The target is the DUF3889 domain-containing protein from Paenibacillus beijingensis.

Target sequence: MLIWAVPALWAVPSISSAEPSYARFGRIAVKETIAKYGAEVVDYRYDGRFPLPDDMAEERFRLWLRKENREFGVTVHMTIVPSTNRLVSIRWESGTS

Starting binder sequence: NEEEELEELRQRLYQRFMREYLRLRRRFLDRVMAAARGFSERIRRRIERILREIMLALMDIFFEEFERVMEELEEAARRQ

In silico complex, binder last:
Amino acid sequence: MLIWAVPALWAVPSISSAEPSYARFGRIAVKETIAKYGAEVVDYRYDGRFPLPDDMAEERFRLWLRKENREFGVTVHMTIVPSTNRLVSIRWESGTS
Amino acid sequence: NEEEELEELRQRLYQRFMREYLRLRRRFLDRVMAAARGFSERIRRRIERILREIMLALMDIFFEEFERVMEELEEAARRQ
């Protein structure tokens, strides 16, 4: 009963499969970084996808954070399987250079 | 060539939309918390946590719509 209250929502999302990987991973990067640091993200940059050994790749993001009136940057390294866009791991590096 | 230009535009627009979303989120949170200064610190922290969770949930909805519009625009461009 409750899962059928908005059947139009179930009919429309059929085009969501076209989302680019940088968009999906960008949202994940923001959410996971907020959770890790308990901070606000005040600026955002996508650096690109870079090849890694063993048919892996890295999506890389630079995020500028603010917590308790202090601002600092982190670089988010997301290791993925390119053929499936499966996220394998996330690593944070201090700084945005 | 034409498809590469569309993809570059889409990526640039996405990055701009993310930056603007983050700016709006910050301003919204700041304004609500300023309006809540009459409450105790315990209640204000609870309000802030709830609002942060709401804004994160809204991000997915907002960007799902953004991607739908961009896909429609790209399809229209390909037909020309």
């Amino acid at each position: 009963m409750l899962i059928w209250a908005v059947p139009a929502l179930w009919a429309v999302p059929s085009i969501s499969s076209a989302e680019p990987s940088y968009a999906r991973f960008g949202r994940i990067a923001v959410k996971e970084t907020i959770a890790k640091y308990g901070a606000e993200v005040v600026d955002y940059r996508y650096d690109g996808r870079f090849p890694l050994p063993d048919d892996m790749a890295e999506e890389r993001f630079r995020l500028w954070l603010r917590k308790e009136n202090r601002e600092f940057g982190v670089t988010v390294h997301m290791t993925i399987v390119p053929s499936t866009n499966r996220l394998v791991s996330i690593r944070w590096e201090s700084g945005t250079s | 060539n034409e498809e590469e230009e569309l993809e570059e535009l889409r990526q640039r627009l996405y990055q701009r939309f993310m930056r603007e979303y983050l700016r709006l989120r910050r301003r919204f949170l700041d304004r609500v918390m300023a309006a809540a200064r009459g409450f105790s610190e315990r209640i204000r922290r609870r309000i802030e946590r709830i609002l942060r969770e709401i804004m994160l949930a809204l991000m997915d909805i907002f960007f799902e719509e953004f991607e739908r519009v961009m896909e429609e625009l790209e399809e229209a461009a390909r037909r020309q």

All structures and binding outcomes here are computed predictions, not measurements.

## Design 1

True or false: M18V, R19A, F63Y and E71K together boost the binder's affinity? False; predicted affinity falls sharply against the starting reference.

In the reference, binder M18 rests against target R27, V30 and Y44, while R19 forms a salt bridge with target D43 and a hydrogen bond to the Y44 backbone. Binder F63 meets target R27, and E71 meets target A18. The variant cannot be placed reliably, and no single edit can be blamed.

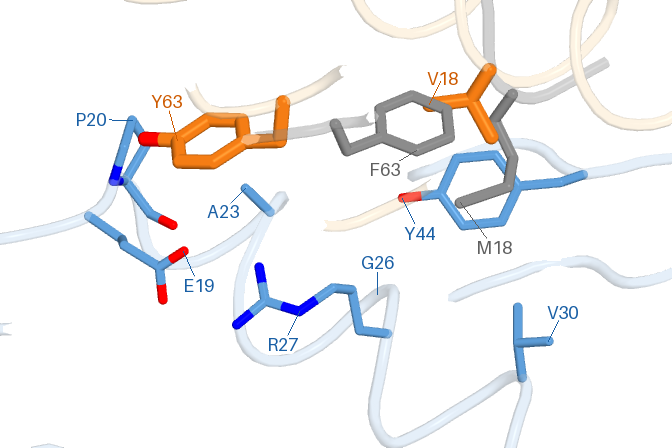
M18V and F63Y near target A23, R27, V30 and Y44, with old side chains gray, new ones orange and target residues blue. The close-ups each come from a single predicted structure, whose polar contacts are dashed; only those that persist from model to model count as bonds in the text.

## Design 2

Does combining Y14F, L56K and D60G improve binding? No, the prediction is a large regression.

No dependable complex emerges. Phenylalanine lacks the hydroxyl of binder Y14, which hydrogen-bonds to the target's A23 backbone. Glycine cannot make D60's salt bridges to target R27 and K31, and K56 adds positive charge near that same lysine. Any of these could contribute.

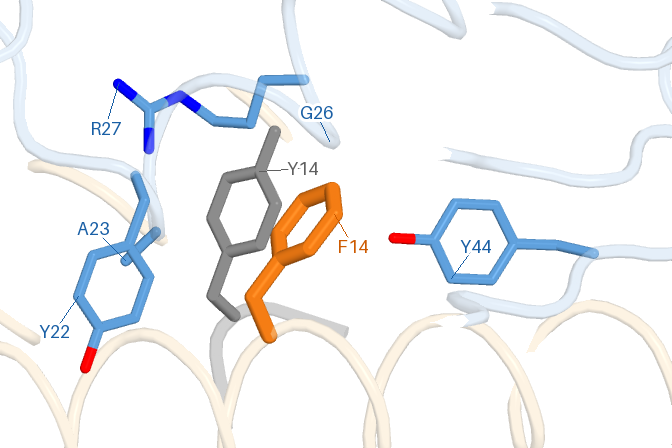
Y14F beside target Y22, A23 and Y44.

## Design 3

Consider F63D. Does it raise, lower or preserve binding? It lowers predicted binding greatly.

Binder F63, on the second helix, lies against target R27. Aspartate might seem a natural partner for arginine, yet the variant has no reliable docked structure. This position probably needs a nonpolar surface more than an opposite charge.

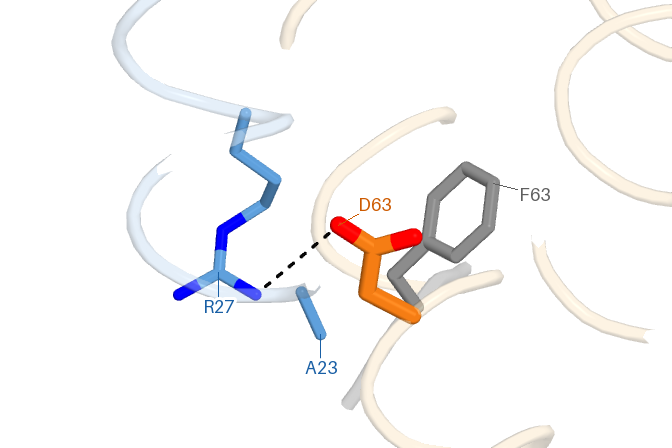
F63D with target A23 and R27.

## Design 4

Does L22F give stronger binding than the reference? No, modelled binding weakens.

Binder L22, on the first helix, touches target V41. Phenylalanine also reaches target V30 and Y44, but binder M18 loses target R27 and V30, and Q15 loses target Y44. The larger ring seems to gain its contacts at its neighbors' expense.

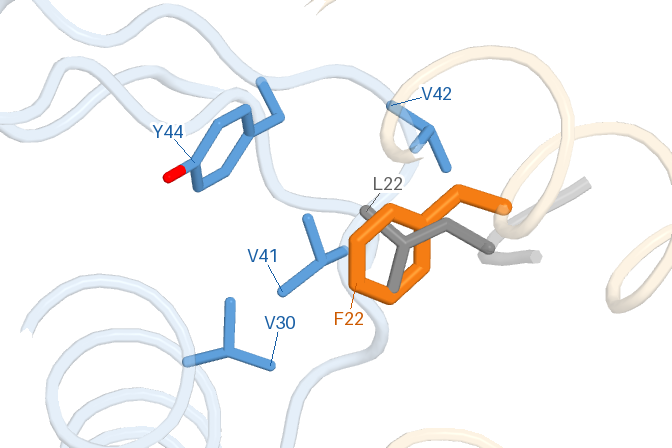
L22F among target V30, V41 and Y44.

## Design 5

Do R10F, Y14W, L22F and D60Q make the binder bind better? No, it is predicted to bind far worse.

The edits put new rings where the binder meets target P20, Y22 and V41, and remove the charge that pairs with target R27 and K31. With no trustworthy structure, the cause is unresolved, although L22F is already unfavorable alone.

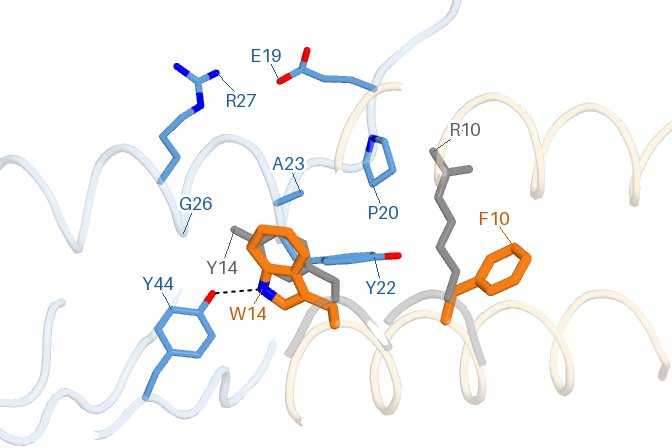
Y14W and R10F near target P20, Y22, A23 and Y44.

## Design 6

Is Y14H beneficial, detrimental or neutral? It is predicted to be beneficial, and this design becomes the reference.

Histidine keeps tyrosine's contacts with target Y22, A23 and Y44, but hydrogen-bonds to Y44 instead of the A23 backbone. Binder E67 also gains contact with target P20. A smaller ring with polar nitrogens may fit better between the target's helix and strand.

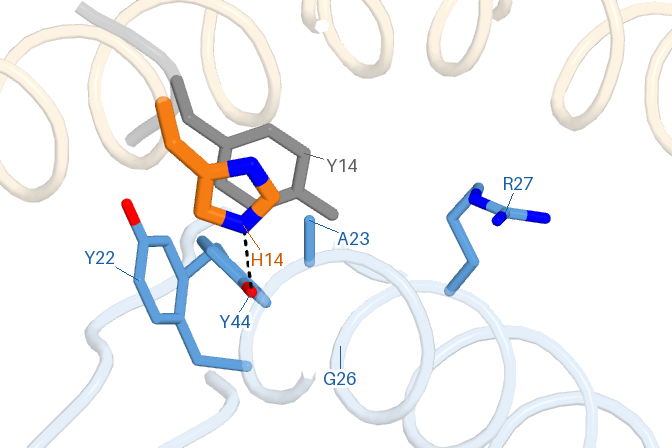
Y14H with target Y22, A23 and Y44.

## Design 7

True or false: Q15F, R26Y and M59V increase affinity? False; computed affinity drops steeply.

Binder F15 touches target Y44 and Y46 but loses glutamine's hydrogen bond to the Y46 backbone. Binder Y26 trades a salt bridge with target E40 for a hydrogen bond to target R66. Where binder M59 spans target R27, V30 and K31, valine reaches only R27. Together, the losses apparently outweigh the gains.

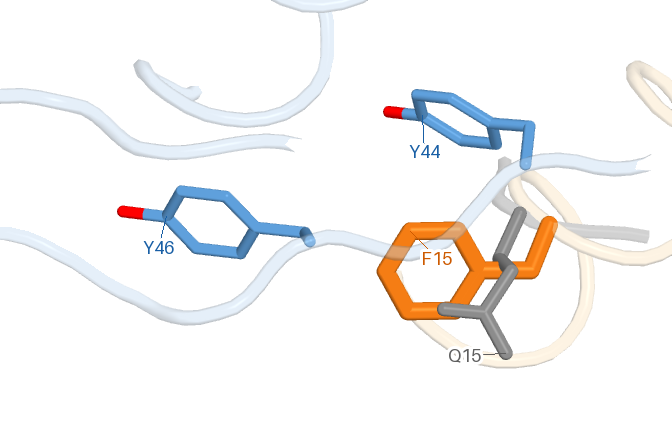
Q15F beside target Y44 and Y46, with the old binder superimposed on the new pose.

## Design 8

Are Q11K, I43A, E67H and E71N an improvement? Yes, a predicted improvement, and all four pass into the new reference.

Binder H67 adds target Y22 to glutamate's contacts with E19, P20 and A23, and removes a negative charge beside E19. Binder E64 gains a salt bridge with target R27. Binder K11 keeps target Y22 but loses Y46, while positions 43 and 71 have little or no contact. H67 is a plausible contributor, but its effect is not isolated.

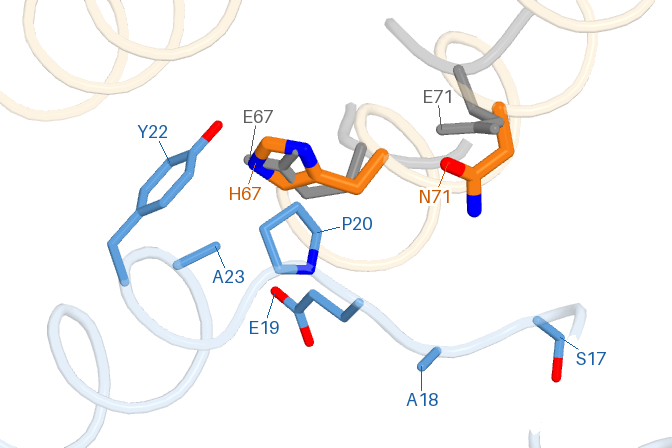
E67H and E71N near target A18, E19, P20 and Y22.

## Design 9

Does E64R raise, lower or preserve binding? It roughly preserves predicted binding, so the reference stays.

Binder E64 pairs with target R27 but sits near the like-charged target E19. Arginine removes that clash and the salt bridge, and brings its own charge close to R27. Binder R19 also gains packing against target Y44. These changes may offset one another.

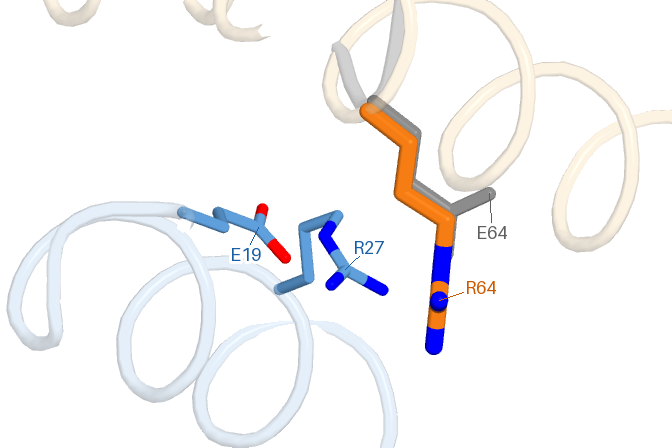
E64R with target E19 and R27.

## Design 10

Does F63I bring stronger binding? No; modelled binding about matches the reference, and the edit is not kept.

Isoleucine lies against target R27 as phenylalanine does, and binder E64 now packs there too. Set beside F63D, this suggests that the position needs hydrophobic bulk but not necessarily a ring.

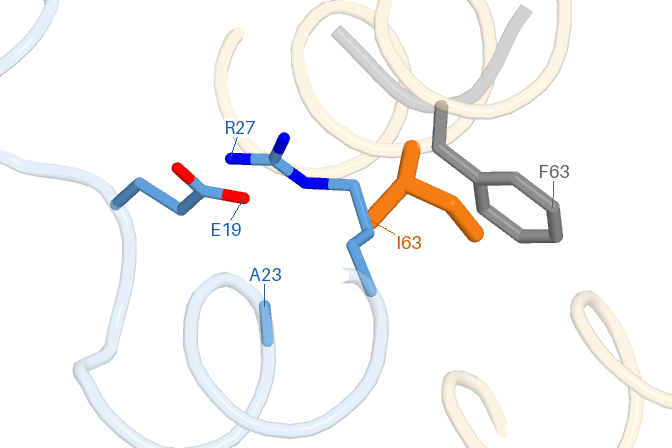
F63I near target E19, A23 and R27.

## Design 11

Does K11R help the binder bind? No, predicted binding stays about the same, and lysine remains.

Arginine keeps the positive charge and the contact with target Y22, and also reaches target Y46. Touching the second tyrosine seems to add little.

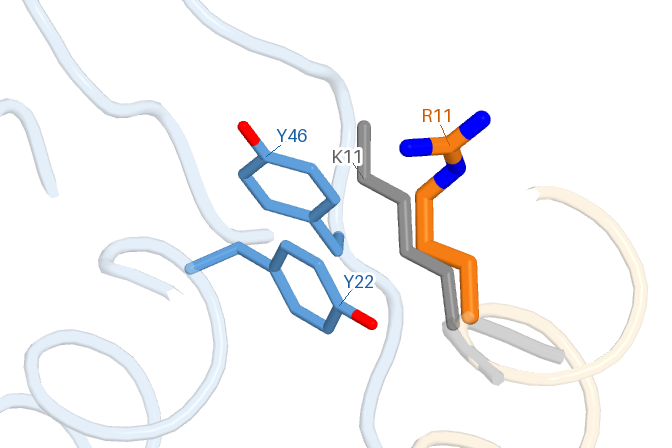
K11R beside target Y22 and Y46.

## Design 12

Is the set R10Y, K11V, R25E and M59I beneficial, detrimental or neutral? It is strongly detrimental in the prediction.

Binder Y10 gives up target P20 and only grazes Y22. Binder V11 still meets target Y22, but H67 no longer does, and E25 has no lasting contact. Binder I59 keeps target R27 but loses K31, perhaps because it is shorter than methionine. The blame cannot be divided.

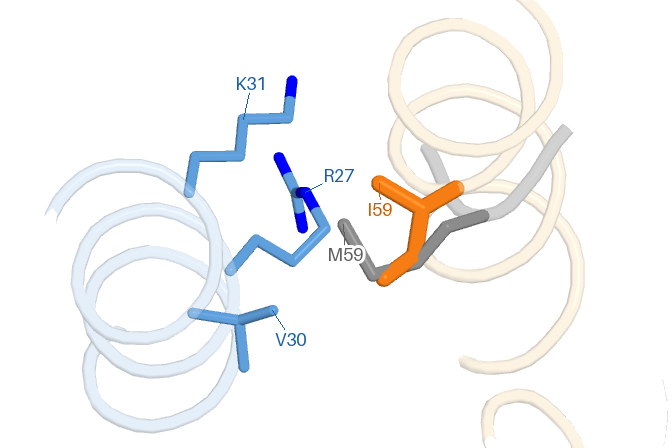
M59I with target R27, V30 and K31.

## Design 13

True or false: Q15L, L22M, M59F and H67V strengthen binding? False; expected affinity falls a long way.

The binder shifts on the target. Binder L15 loses the hydrogen bond to the target's Y46 backbone, and V67 retains only target E19, losing P20, Y22 and A23. Binder M22 and F59 both reach target V30, though F59 leaves K31. The added hydrophobic contact apparently cannot compensate.

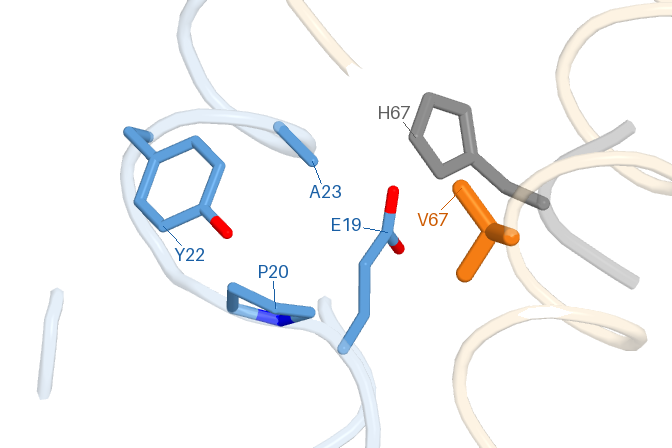
H67V near target E19, P20, Y22 and A23.

## Design 14

Do K11I, M18W and R26I improve on the reference? No, they are a predicted regression.

Binder W18 touches the same target residues as methionine: R27, V30 and Y44. Binder I11 adds target Y46, I26 moves from target E40 to V42, and R25 forms a salt bridge with target E40. Binder H67 loses target Y22, but the contacts do not clearly explain the decline.

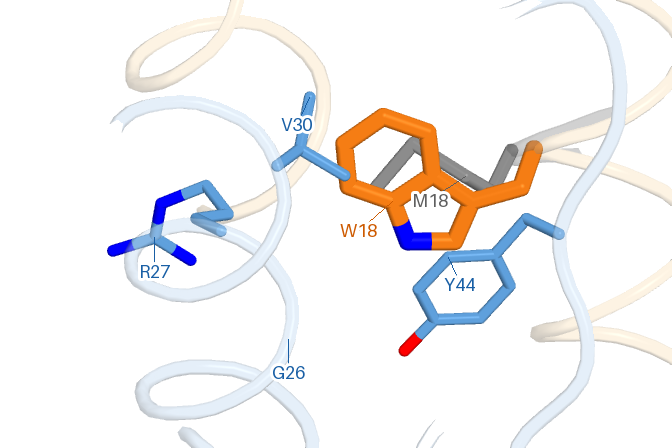
M18W among target R27, V30 and Y44.

## Design 15

Consider E7M, K11M, R26E and E64W. Does binding rise, fall or hold? It holds about level in the prediction, and none is adopted.

Binder E26 turns a like-charge encounter with target R66 into a salt bridge, and R25 pairs with target E40. Binder M11 gains target Y46 and a backbone hydrogen bond with Y22. However, binder W64 loses the salt bridge to target R27, and neither it nor M7 holds a contact. Gains and losses may cancel.

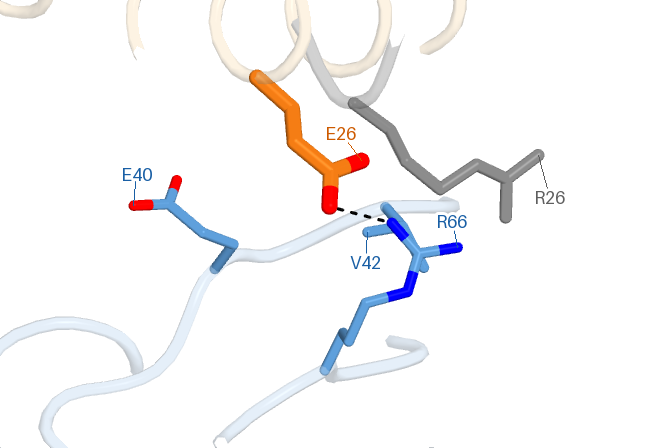
R26E with target E40, V42 and R66.

## Design 16

Do E7R, D30E and F63Y produce stronger binding? No, computed binding weakens.

Binder R7 has no persistent contact, and E30 remains near the like-charged target E40. Binder Y63 adds target A23 to its R27 contact, but E64 loses its salt bridge with target R27 and H67 loses target Y22. The added hydroxyl may disturb its neighbors, though F63Y is not tested alone.

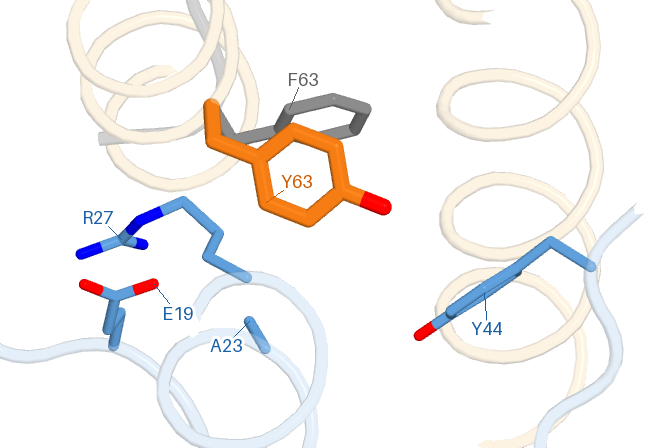
F63Y near target E19, A23, R27 and Y44.

## Design 17

Do L6I, K11M, M59K and N71E make for better binding? No, predicted binding is much worse.

The complex cannot be modelled with confidence. Binder positions 6 and 71 have little or no contact in the reference, and K11M is tolerated in design 15. Suspicion falls on M59K, which puts a positive charge where methionine lies against target R27 and K31, but this is an inference.

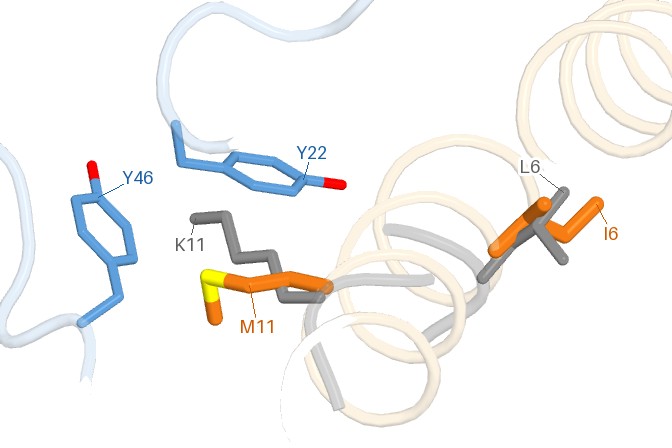
K11M and L6I with target Y22 and Y46.

## Design 18

Are the binder edits R27E, L56N and E64R beneficial, detrimental or neutral together? They are predicted to be beneficial, and all three enter the reference.

Binder position 27 has no stable target contact before or after, and N56 meets target K31 as leucine does. Binder R64 again exchanges a salt bridge for like-charge proximity to target R27. Binder R26 gains a hydrogen bond to the target's V41 backbone. Since E64R alone is neutral, the gain probably involves the other edits, but the contacts leave it largely unexplained.

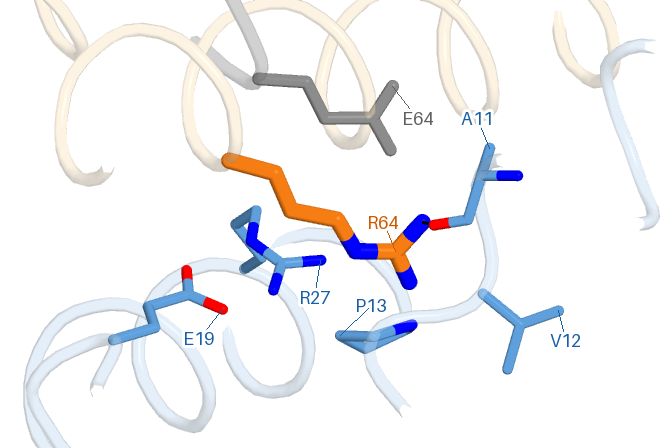
E64R near target P13, E19 and R27.

## Design 19

True or false: K11A, R25L and R64Q raise affinity? False; predicted affinity goes down, and the reference stays.

Binder A11 still touches target Y22, though with a much smaller side chain. Binder L25 loses a faint contact with target I34, and Q64 only brushes target E19 and R27. Removing the like charge beside R27 is not enough, and the contacts point to no clear cause.

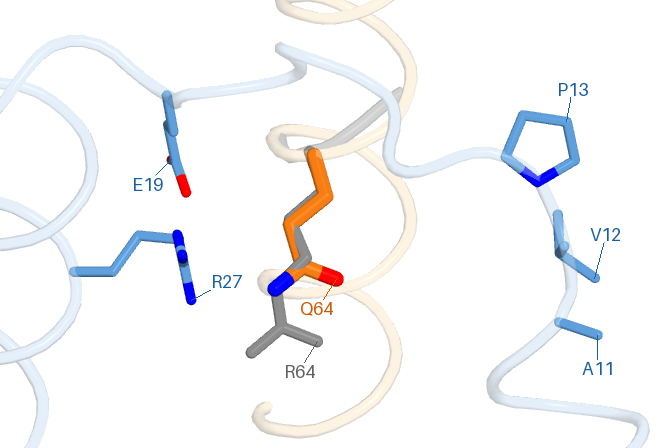
R64Q near target P13, E19 and R27.

## What the target wants

Design 18 is the best overall, with a confidently modelled interface and far better predicted binding than the start. It carries Q11K, Y14H, R27E, I43A, L56N, E64R, E67H and E71N.

Final binder sequence: NEEEELEELRKRLHQRFMREYLRLRREFLDRVMAAARGFSERARRRIERILREIMNALMDIFFREFHRVMNELEEAARRQ

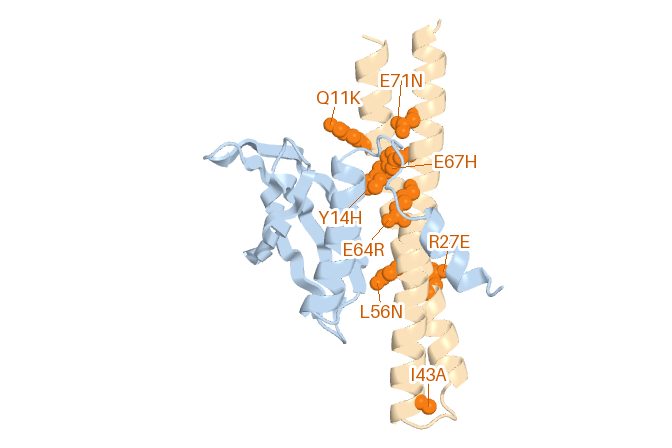
The final complex, with the target pale blue, the binder pale orange and side chains changed from the start as orange spheres.

On the binder's first helix, the predictions favor histidine at 14, a compact polar ring against target Y22, A23 and Y44, and the only gain traced to one edit. They retain Q15 and R19 for hydrogen bonds to the target's strand backbone, with R19 also pairing with target D43. Moderately sized hydrophobic residues, M18 and L22, cover target V30, V41 and Y44. Position 11 accepts lysine or arginine against target Y22.

On the second helix, they favor flexible M59 and hydrophobic phenylalanine or isoleucine at 63 against target R27, with acidic D60 bridging target R27 and K31. Binder H67 covers target E19, P20, Y22 and A23, while position 64 tolerates either charge.

The predictions argue most directly against aspartate at binder position 63 and phenylalanine at 22. Replacing Q15, M18, R19, M59 or D60 also looks risky, although that evidence comes only from combined edits.